Interviewer: The target is a predicted kinase from Acetanaerobacterium elongatum.

Target sequence: MIPKVKTKSNRRGVNLTMAKAILLCGRISSGKTTYAMKLKNETPAVILSADDLMLTLFDACLGERHNEMVARISRYFCSLSENILAKGLDAVFDFGYWTKQERAEIKQYFTDKALPFELHYIRAPEEARLNRLKARNERLKGSAKREYIIEGELLKKLDARFEEPSPDEVDVYIDNN

Starting minibinder: NEEKEEIKLRIVVDIMQMLLDEAGVKISKEALLDLFRNGSEEERQAWFEKYRKALDEADQVFFEMLHEAFEERRRQ

In silico complex, binder last:
């Protein structure tokens, strides 16, 4: 299923509007990464993936330090995105941004720099998300891919951490049924 | 492979430069690349010890993890 995009040009190589940071928000298996790829195919954009960079830099699961290091990577990506935007490319932040505080902090960064940004909230019904998560976990068990298995108590913990964005936080809704 | 390792090197250097710049320490990216490409482990360790002190405690941990990950890969 391909989520619907409610805004903006698909012209490659030229951004017809001012380049902006696109902050992805959504629960586990809501389709954030698929949506990020869609944006990159439809507009000049760079995807900044926290999990990909963590795995590139550290080769191993960081356990309890994971969130702390993601926060540092977020600072780096914010700094890097200024250069990306200056070149006319959107910067797509493929992060969790699960709490209201986390979303407010990154929005404040771009506000303080007078740089344009949007929050895109990717929604999917719980059953669809659980089915996608099952399929993902099955792929990972049969693969050498370097990604986390998310199930059981870990799933509950991560899902409980998510704070639903209020309507005034959201610039674009993506329904991924 | 060597292209993938070069990309990792450039990212590590970018992050270290950013952390130091935020702490008021201006370091040339070219000088850092040269140190990390061509310097000895002892030279990189001395550089690391000299500059980590400019960072707050949490940023020191991240700085240390980046340094350790780089050195571990070089030994392989």
């Amino acid at each position: 299923m391909i989520p619907k995009v409610k805004t903006k040009s698909n012209r490659r190589g030229v951004n017809l509007t001012m380049a902006k940071a696109i902050l992805l928000c959504g629960r586990i298996s809501s389709g954030k990464t698929t949506y990020a790829m869609k944006l990159k195919n439809e507009t000049p954009a760079v995807i900044l993936s926290a999990d990909d960079l963590m795995l590139t830099l550290f080769d191993a699961c960081l356990g309890e330090r994971h969130n702390e290091m993601v926060a540092r990577i977020s600072r780096y990506f914010c700094s890097l995105s200024e250069n990306i935007l200056a070149k006319g490319l959107d910067a797509v932040f493929d992060f969790g941004y699960w709490t209201k505080q986390e979303r407010a902090e990154i929005k404040q960064y771009f506000t303080d720099k007078a740089l344009p940004f949007e929050l895109h909230y990717i929604r999917a019904p719980e059953e669809a998300r659980l089915n996608r998560l099952k399929a993902r976990n099955e792929r990972l068990k049969g693969s050498a891919k370097r990604e986390y298995i998310i199930e059981g108590e870990l799933l509950k913990k991560l899902d409980a951490r998510f704070e639903e964005p209020s309507p005034d936080e959201v610039d674009v809704y993506i329904d991924n049924n | 492979n060597e292209e993938k390792e070069e990309i990792k090197l450039r990212i590590v250097v970018d992050i270290m430069q950013m952390l130091l710049d935020e702490a008021g320490v201006k370091i040339s990216k070219e000088a850092l690349l040269d140190l990390f490409r061509n310097g000895s482990e002892e030279e990189r360790q001395a550089w690391f010890e000299k500059y980590r002190k400019a960072l707050d405690e949490a940023d020191q941990v991240f700085f240390e993890m980046l340094h350790e990950a780089f050195e571990e890969r070089r030994r392989q």

All structures and binding effects here are computed, and would need experiments to confirm them.

What does R73W, in the binder's fourth helix, do?

Designer: It ranks about level with the start, which remains the incumbent. Binder R73 hydrogen-bonds to the backbone of target T56 and L57 and forms a salt bridge with target D59. Tryptophan makes no stable contact, so those interactions appear dispensable.

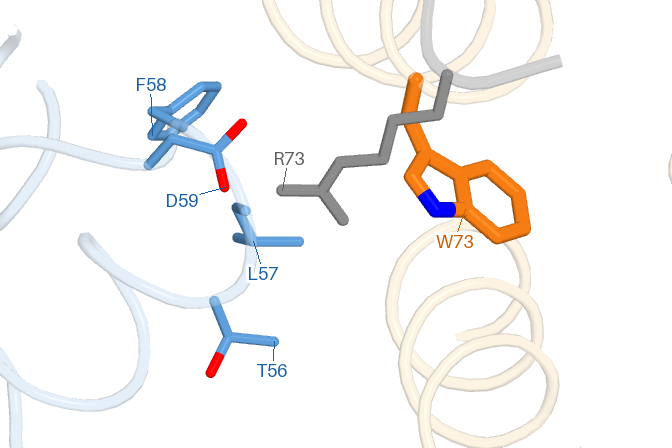
R73W near target T56, L57, F58 and D59, with the old side chain gray, the new one orange and the target's residues blue. Here and below, any dashes link polar atoms that lie close in one sampled model; the description keeps to bonds found in a majority of the models.

Interviewer: What about E22I, in the first helix?

Designer: That design is predicted to bind much more weakly, and the model cannot place it reliably. Isoleucine removes the charge that pairs with target R75, though that lost salt bridge may not be the whole explanation.

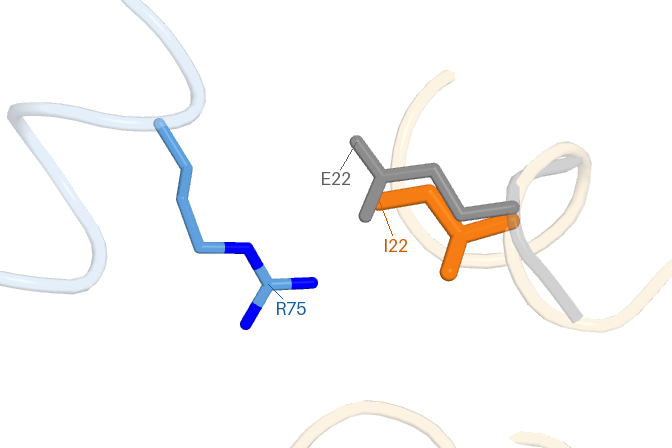
E22I beside target R75, with the variant laid onto the earlier design's pose.

Interviewer: And R73K?

Designer: The ranking is essentially unchanged, so R73 stays. Lysine keeps the salt bridge to target D59 but loses the backbone hydrogen bonds, while binder K8 gains contact with target L57, including a hydrogen bond to its backbone. Position 73 seems tolerant.

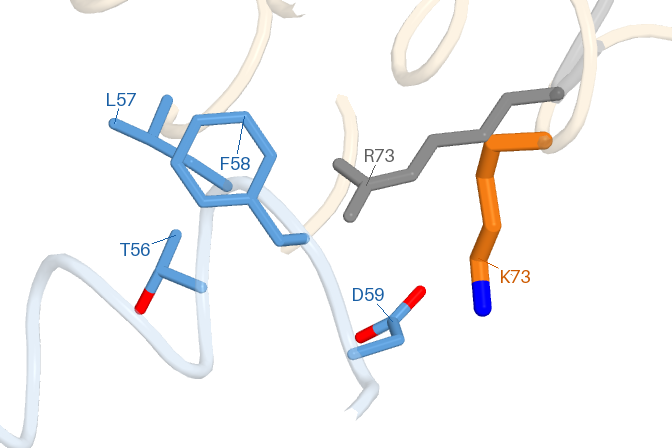
R73K near target T56, L57, F58 and D59.

Interviewer: How does the binder fare with D14H and D59K together?

Designer: It ranks far lower, with no dependable pose. In the incumbent, D14 lies against target Y76 and hydrogen-bonds to it, while binder D59 pairs with target R72 and R75. Lysine would plausibly repel those arginines, but the histidine could also be responsible.

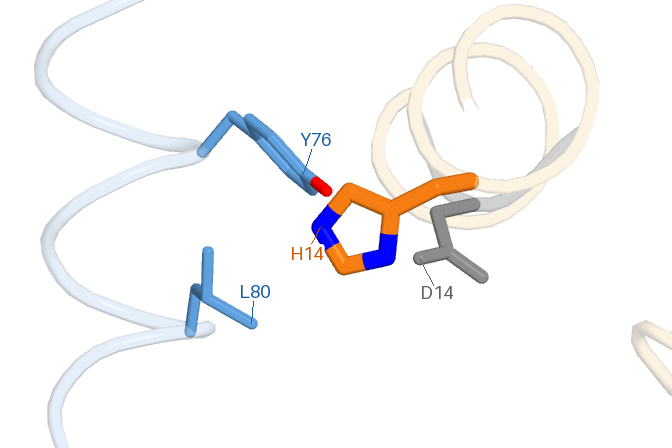
D14H near target Y76 and L80, overlaid on the earlier design's pose.

Interviewer: What happens with I11V and L66S?

Designer: By the model, this design is much less likely to bind, and its placement is uncertain. Binder I11 rests against target L53, and L66 against target L57 and F58. Both mutations shrink nonpolar side chains, and serine adds polarity at an oily patch, but their effects cannot be separated.

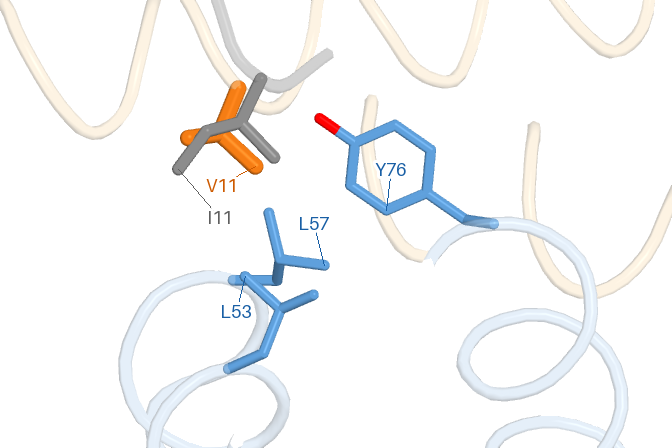
I11V near target L53, L57 and Y76.

Interviewer: Suppose L66F is paired with D14V.

Designer: The design falls far below the incumbent and finds no convincing pose. Valine cannot make D14's hydrogen bond to target Y76. Phenylalanine keeps position 66 nonpolar but may fit poorly against target L57 and F58. Either could account for the drop.

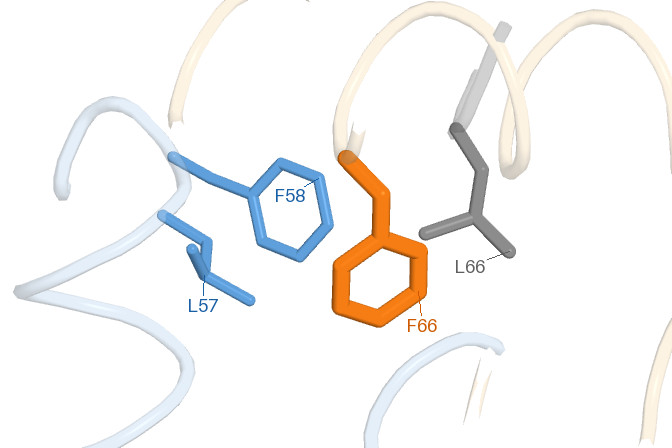
L66F beside target L57 and F58.

Interviewer: What comes of M18Y with M65D?

Designer: This design ranks higher and becomes the incumbent. Binder M18 touches target R75 and Y76, whereas the tyrosine lies against Y76 and S79. At binder position 65, aspartate gives up methionine's contact with target L62, keeps F58 and M69, and turns the contact with target R65 into a salt bridge. Charge pairing and aromatic packing could each help.

Elsewhere, binder I11 gains target L57, while binder F62 and L66 lose target F58. E22's salt bridge also disappears, so a design can rank well without it.

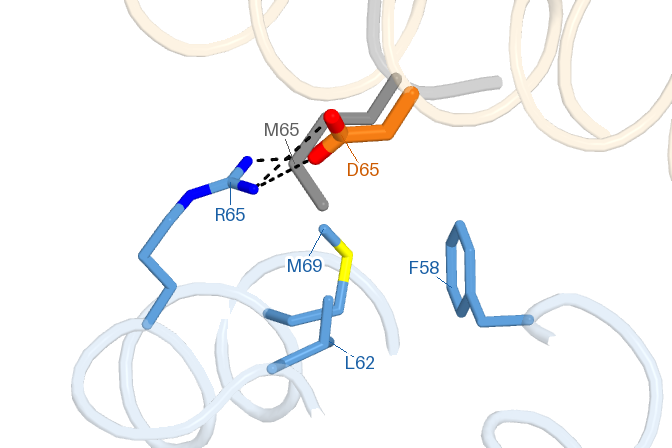
M65D among target F58, L62, R65 and M69.

Interviewer: From there, what do F62Y and D65Y do?

Designer: Predicted binding is much weaker, and the model settles on no pose. Binder F62 sits against target M69 and R72, where an added hydroxyl may be hard to accommodate. Tyrosine at 65 adds bulk and removes the charge pairing with target R65. Neither is tested alone.

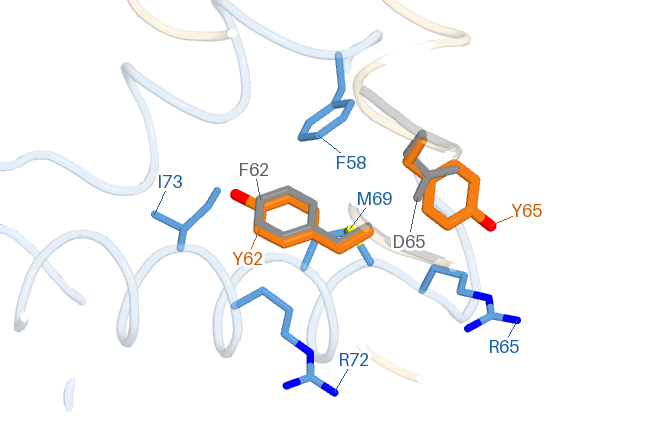
F62Y and D65Y near target F58, R65, M69, R72 and I73.

Interviewer: And L66Q by itself?

Designer: It ranks far lower, without a trustworthy pose. The incumbent's L66 leans on target L57, and a polar amide probably suits that hydrocarbon surface poorly. Together with the designs carrying serine or phenylalanine there, this suggests a preference for leucine's shape and greasiness.

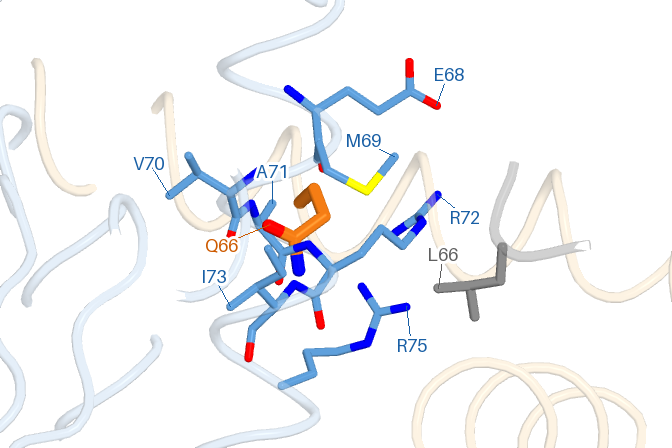
L66Q laid onto the earlier design's pose, with target residues including M69, R72 and I73.

Interviewer: How about A58Q and A69Y, both in the fourth helix?

Designer: The pair ranks lower, so both alanines stay. Binder A58 only grazes target R72, while Q58 hydrogen-bonds to it through the binder's backbone. Binder A69 touches target F58, and tyrosine adds contact with L57 and a hydrogen bond to the backbone of T56. These added contacts don't explain the decline.

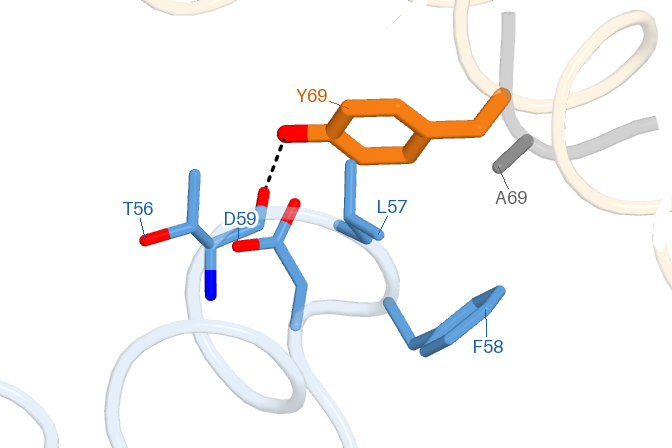
A69Y near target T56, L57, F58 and D59.

Interviewer: What is the result of I15K with F62L?

Designer: The model finds binding far less likely and gives no reliable arrangement. Binder I15 nestles against target L57 and Y76, where lysine would bring a charge into nonpolar surroundings. Leucine at 62 removes the ring that meets target M69 and R72. Either change could be costly.

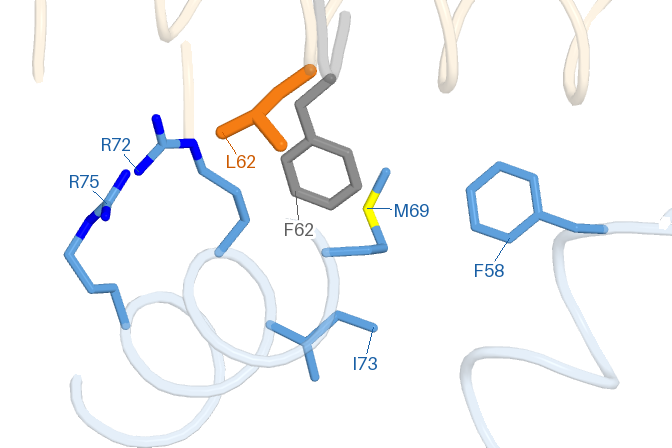
F62L overlaid on the earlier design's pose, near target F58, M69, R72, I73 and R75.

Interviewer: And I15V with A69L?

Designer: That also ranks far lower, with its pose unresolved. Valine may leave a gap where isoleucine meets target L57 and Y76, and leucine may crowd target F58 where alanine fits. The design doesn't distinguish those possibilities.

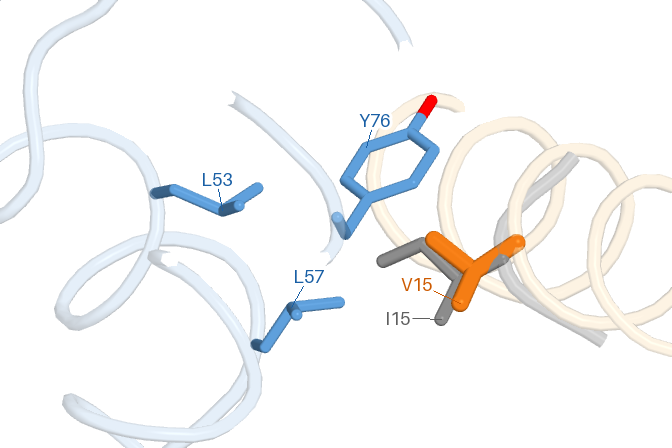
I15V near target L53, L57 and Y76.

Interviewer: What about I11A and Y18F, both in the first helix?

Designer: This design is predicted to bind more tightly and takes over as the incumbent. Binder I11 packs against target L53 and L57, whereas alanine only brushes them and T56. F18 keeps the tyrosine's contacts with target Y76 and S79 and adds R75, and binder E22 regains its salt bridge to R75. Less bulk at 11 might let the helix settle better, but this comparison can't assign the credit.

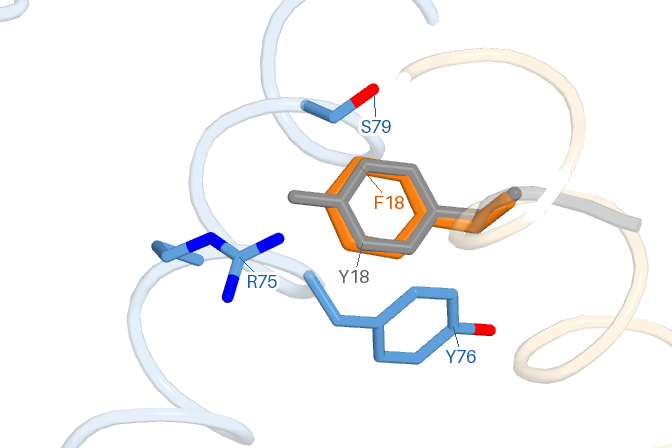
Y18F beside target R75, Y76 and S79.

Interviewer: What if F18Y puts the hydroxyl back?

Designer: The design ranks about the same, and F18 stays. The ring loses target R75, E22 loses its salt bridge, and D14 no longer packs against target Y76, while binder V61 gains target R72. Either ring seems acceptable, which points to I11A as the likelier source of the preceding gain.

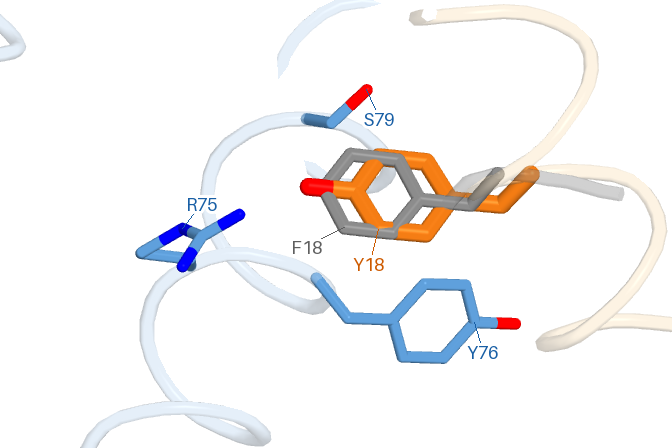
F18Y beside target R75, Y76 and S79.

Interviewer: How do I15L and F18H compare with the incumbent?

Designer: Together they are predicted to bind far more weakly. Leucine keeps isoleucine's contacts with target L57 and Y76, but histidine holds only Y76, losing R75 and S79. Binder A58 also loses a backbone hydrogen bond to target R72. The smaller, more polar ring may cover this patch poorly, though leucine's different branching could matter too.

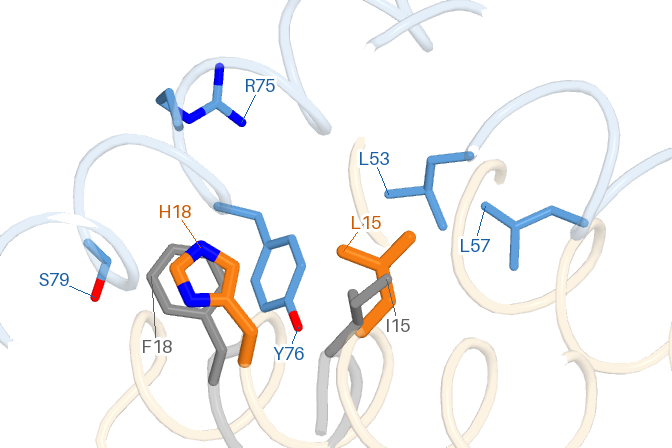
F18H and I15L near target L53, L57, R75, Y76 and S79.

Interviewer: And E22Q with A69L?

Designer: The ranking drops a long way. Glutamine loses the salt bridge to target R75 and just skims S79, while binder L69 touches target F58 as alanine does. Binder K8 loses its packing with target L57, and D14 with Y76. Both mutated positions feature in earlier low-ranking designs, so neither can be singled out.

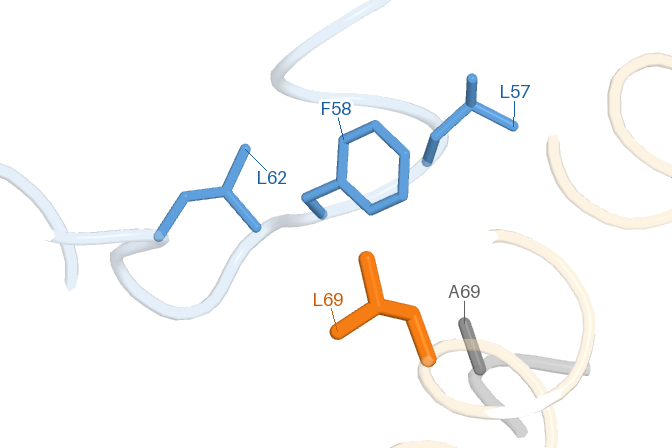
A69L near target L57, F58 and L62.

Interviewer: What does V61R, in the fourth helix, do?

Designer: By the model it is more likely to bind, and it becomes the incumbent. Valine has no lasting contact with the target, but arginine reaches target E68 and forms a salt bridge, which apparently outweighs the like charge of nearby target R65. Binder D59 also gains a salt bridge to target R72 and F62 regains target F58, while A58 loses its backbone hydrogen bond to R72.

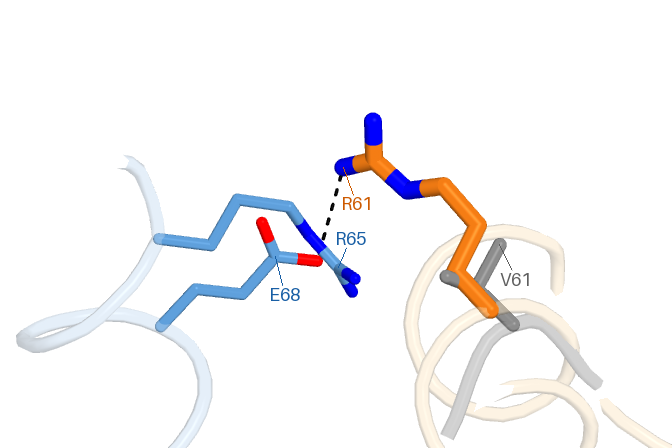
V61R near target R65 and E68.

Interviewer: Which design is best overall?

Designer: That one, which carries I11A, M18F, V61R and M65D. It ranks far higher than the start, and its interface is predicted with confidence.

Final sequence: NEEKEEIKLRAVVDIMQFLLDEAGVKISKEALLDLFRNGSEEERQAWFEKYRKALDEADQRFFEDLHEAFEERRRQ

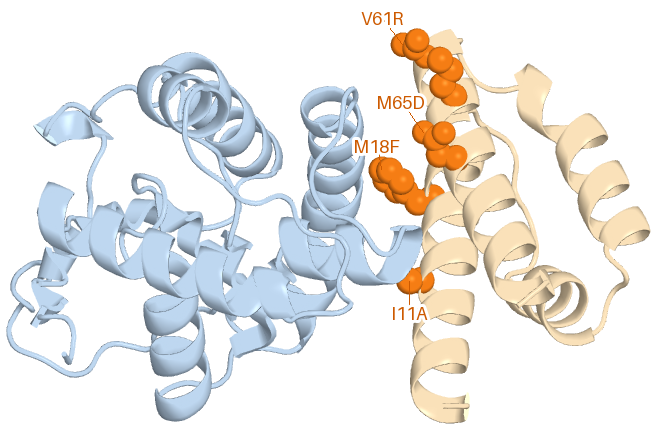
The final complex, with the target pale blue, the binder pale orange and the side chains that differ from the start as orange spheres.

Interviewer: So what does this target want from a binder?

Designer: The predictions favor a nonpolar core on the binder's first and fourth helices. I15 meets target L53, L57 and Y76, and phenylalanine or tyrosine at 18 covers Y76 and S79. F62 lies against target F58, M69 and R72, L66 against L57 and F58, and A69 against F58. Alanine appears to suit position 11, while 73 tolerates quite different side chains.

Around that core, they favor complementary polar groups: binder D14 for target Y76, E22 for R75, binder D59 for R72 and R75, R61 for E68, and D65 for target R65. Of these, only R61 is shown to help as a single mutation.

The clearest things to avoid are glutamine at 66 and isoleucine at 22, each costly alone in the model. Replacing D14, I15 or F62, reversing the charge at binder 59, putting histidine at 18 or tyrosine at 65, and enlarging A69 all look unfavorable too, though that evidence comes only from paired mutations.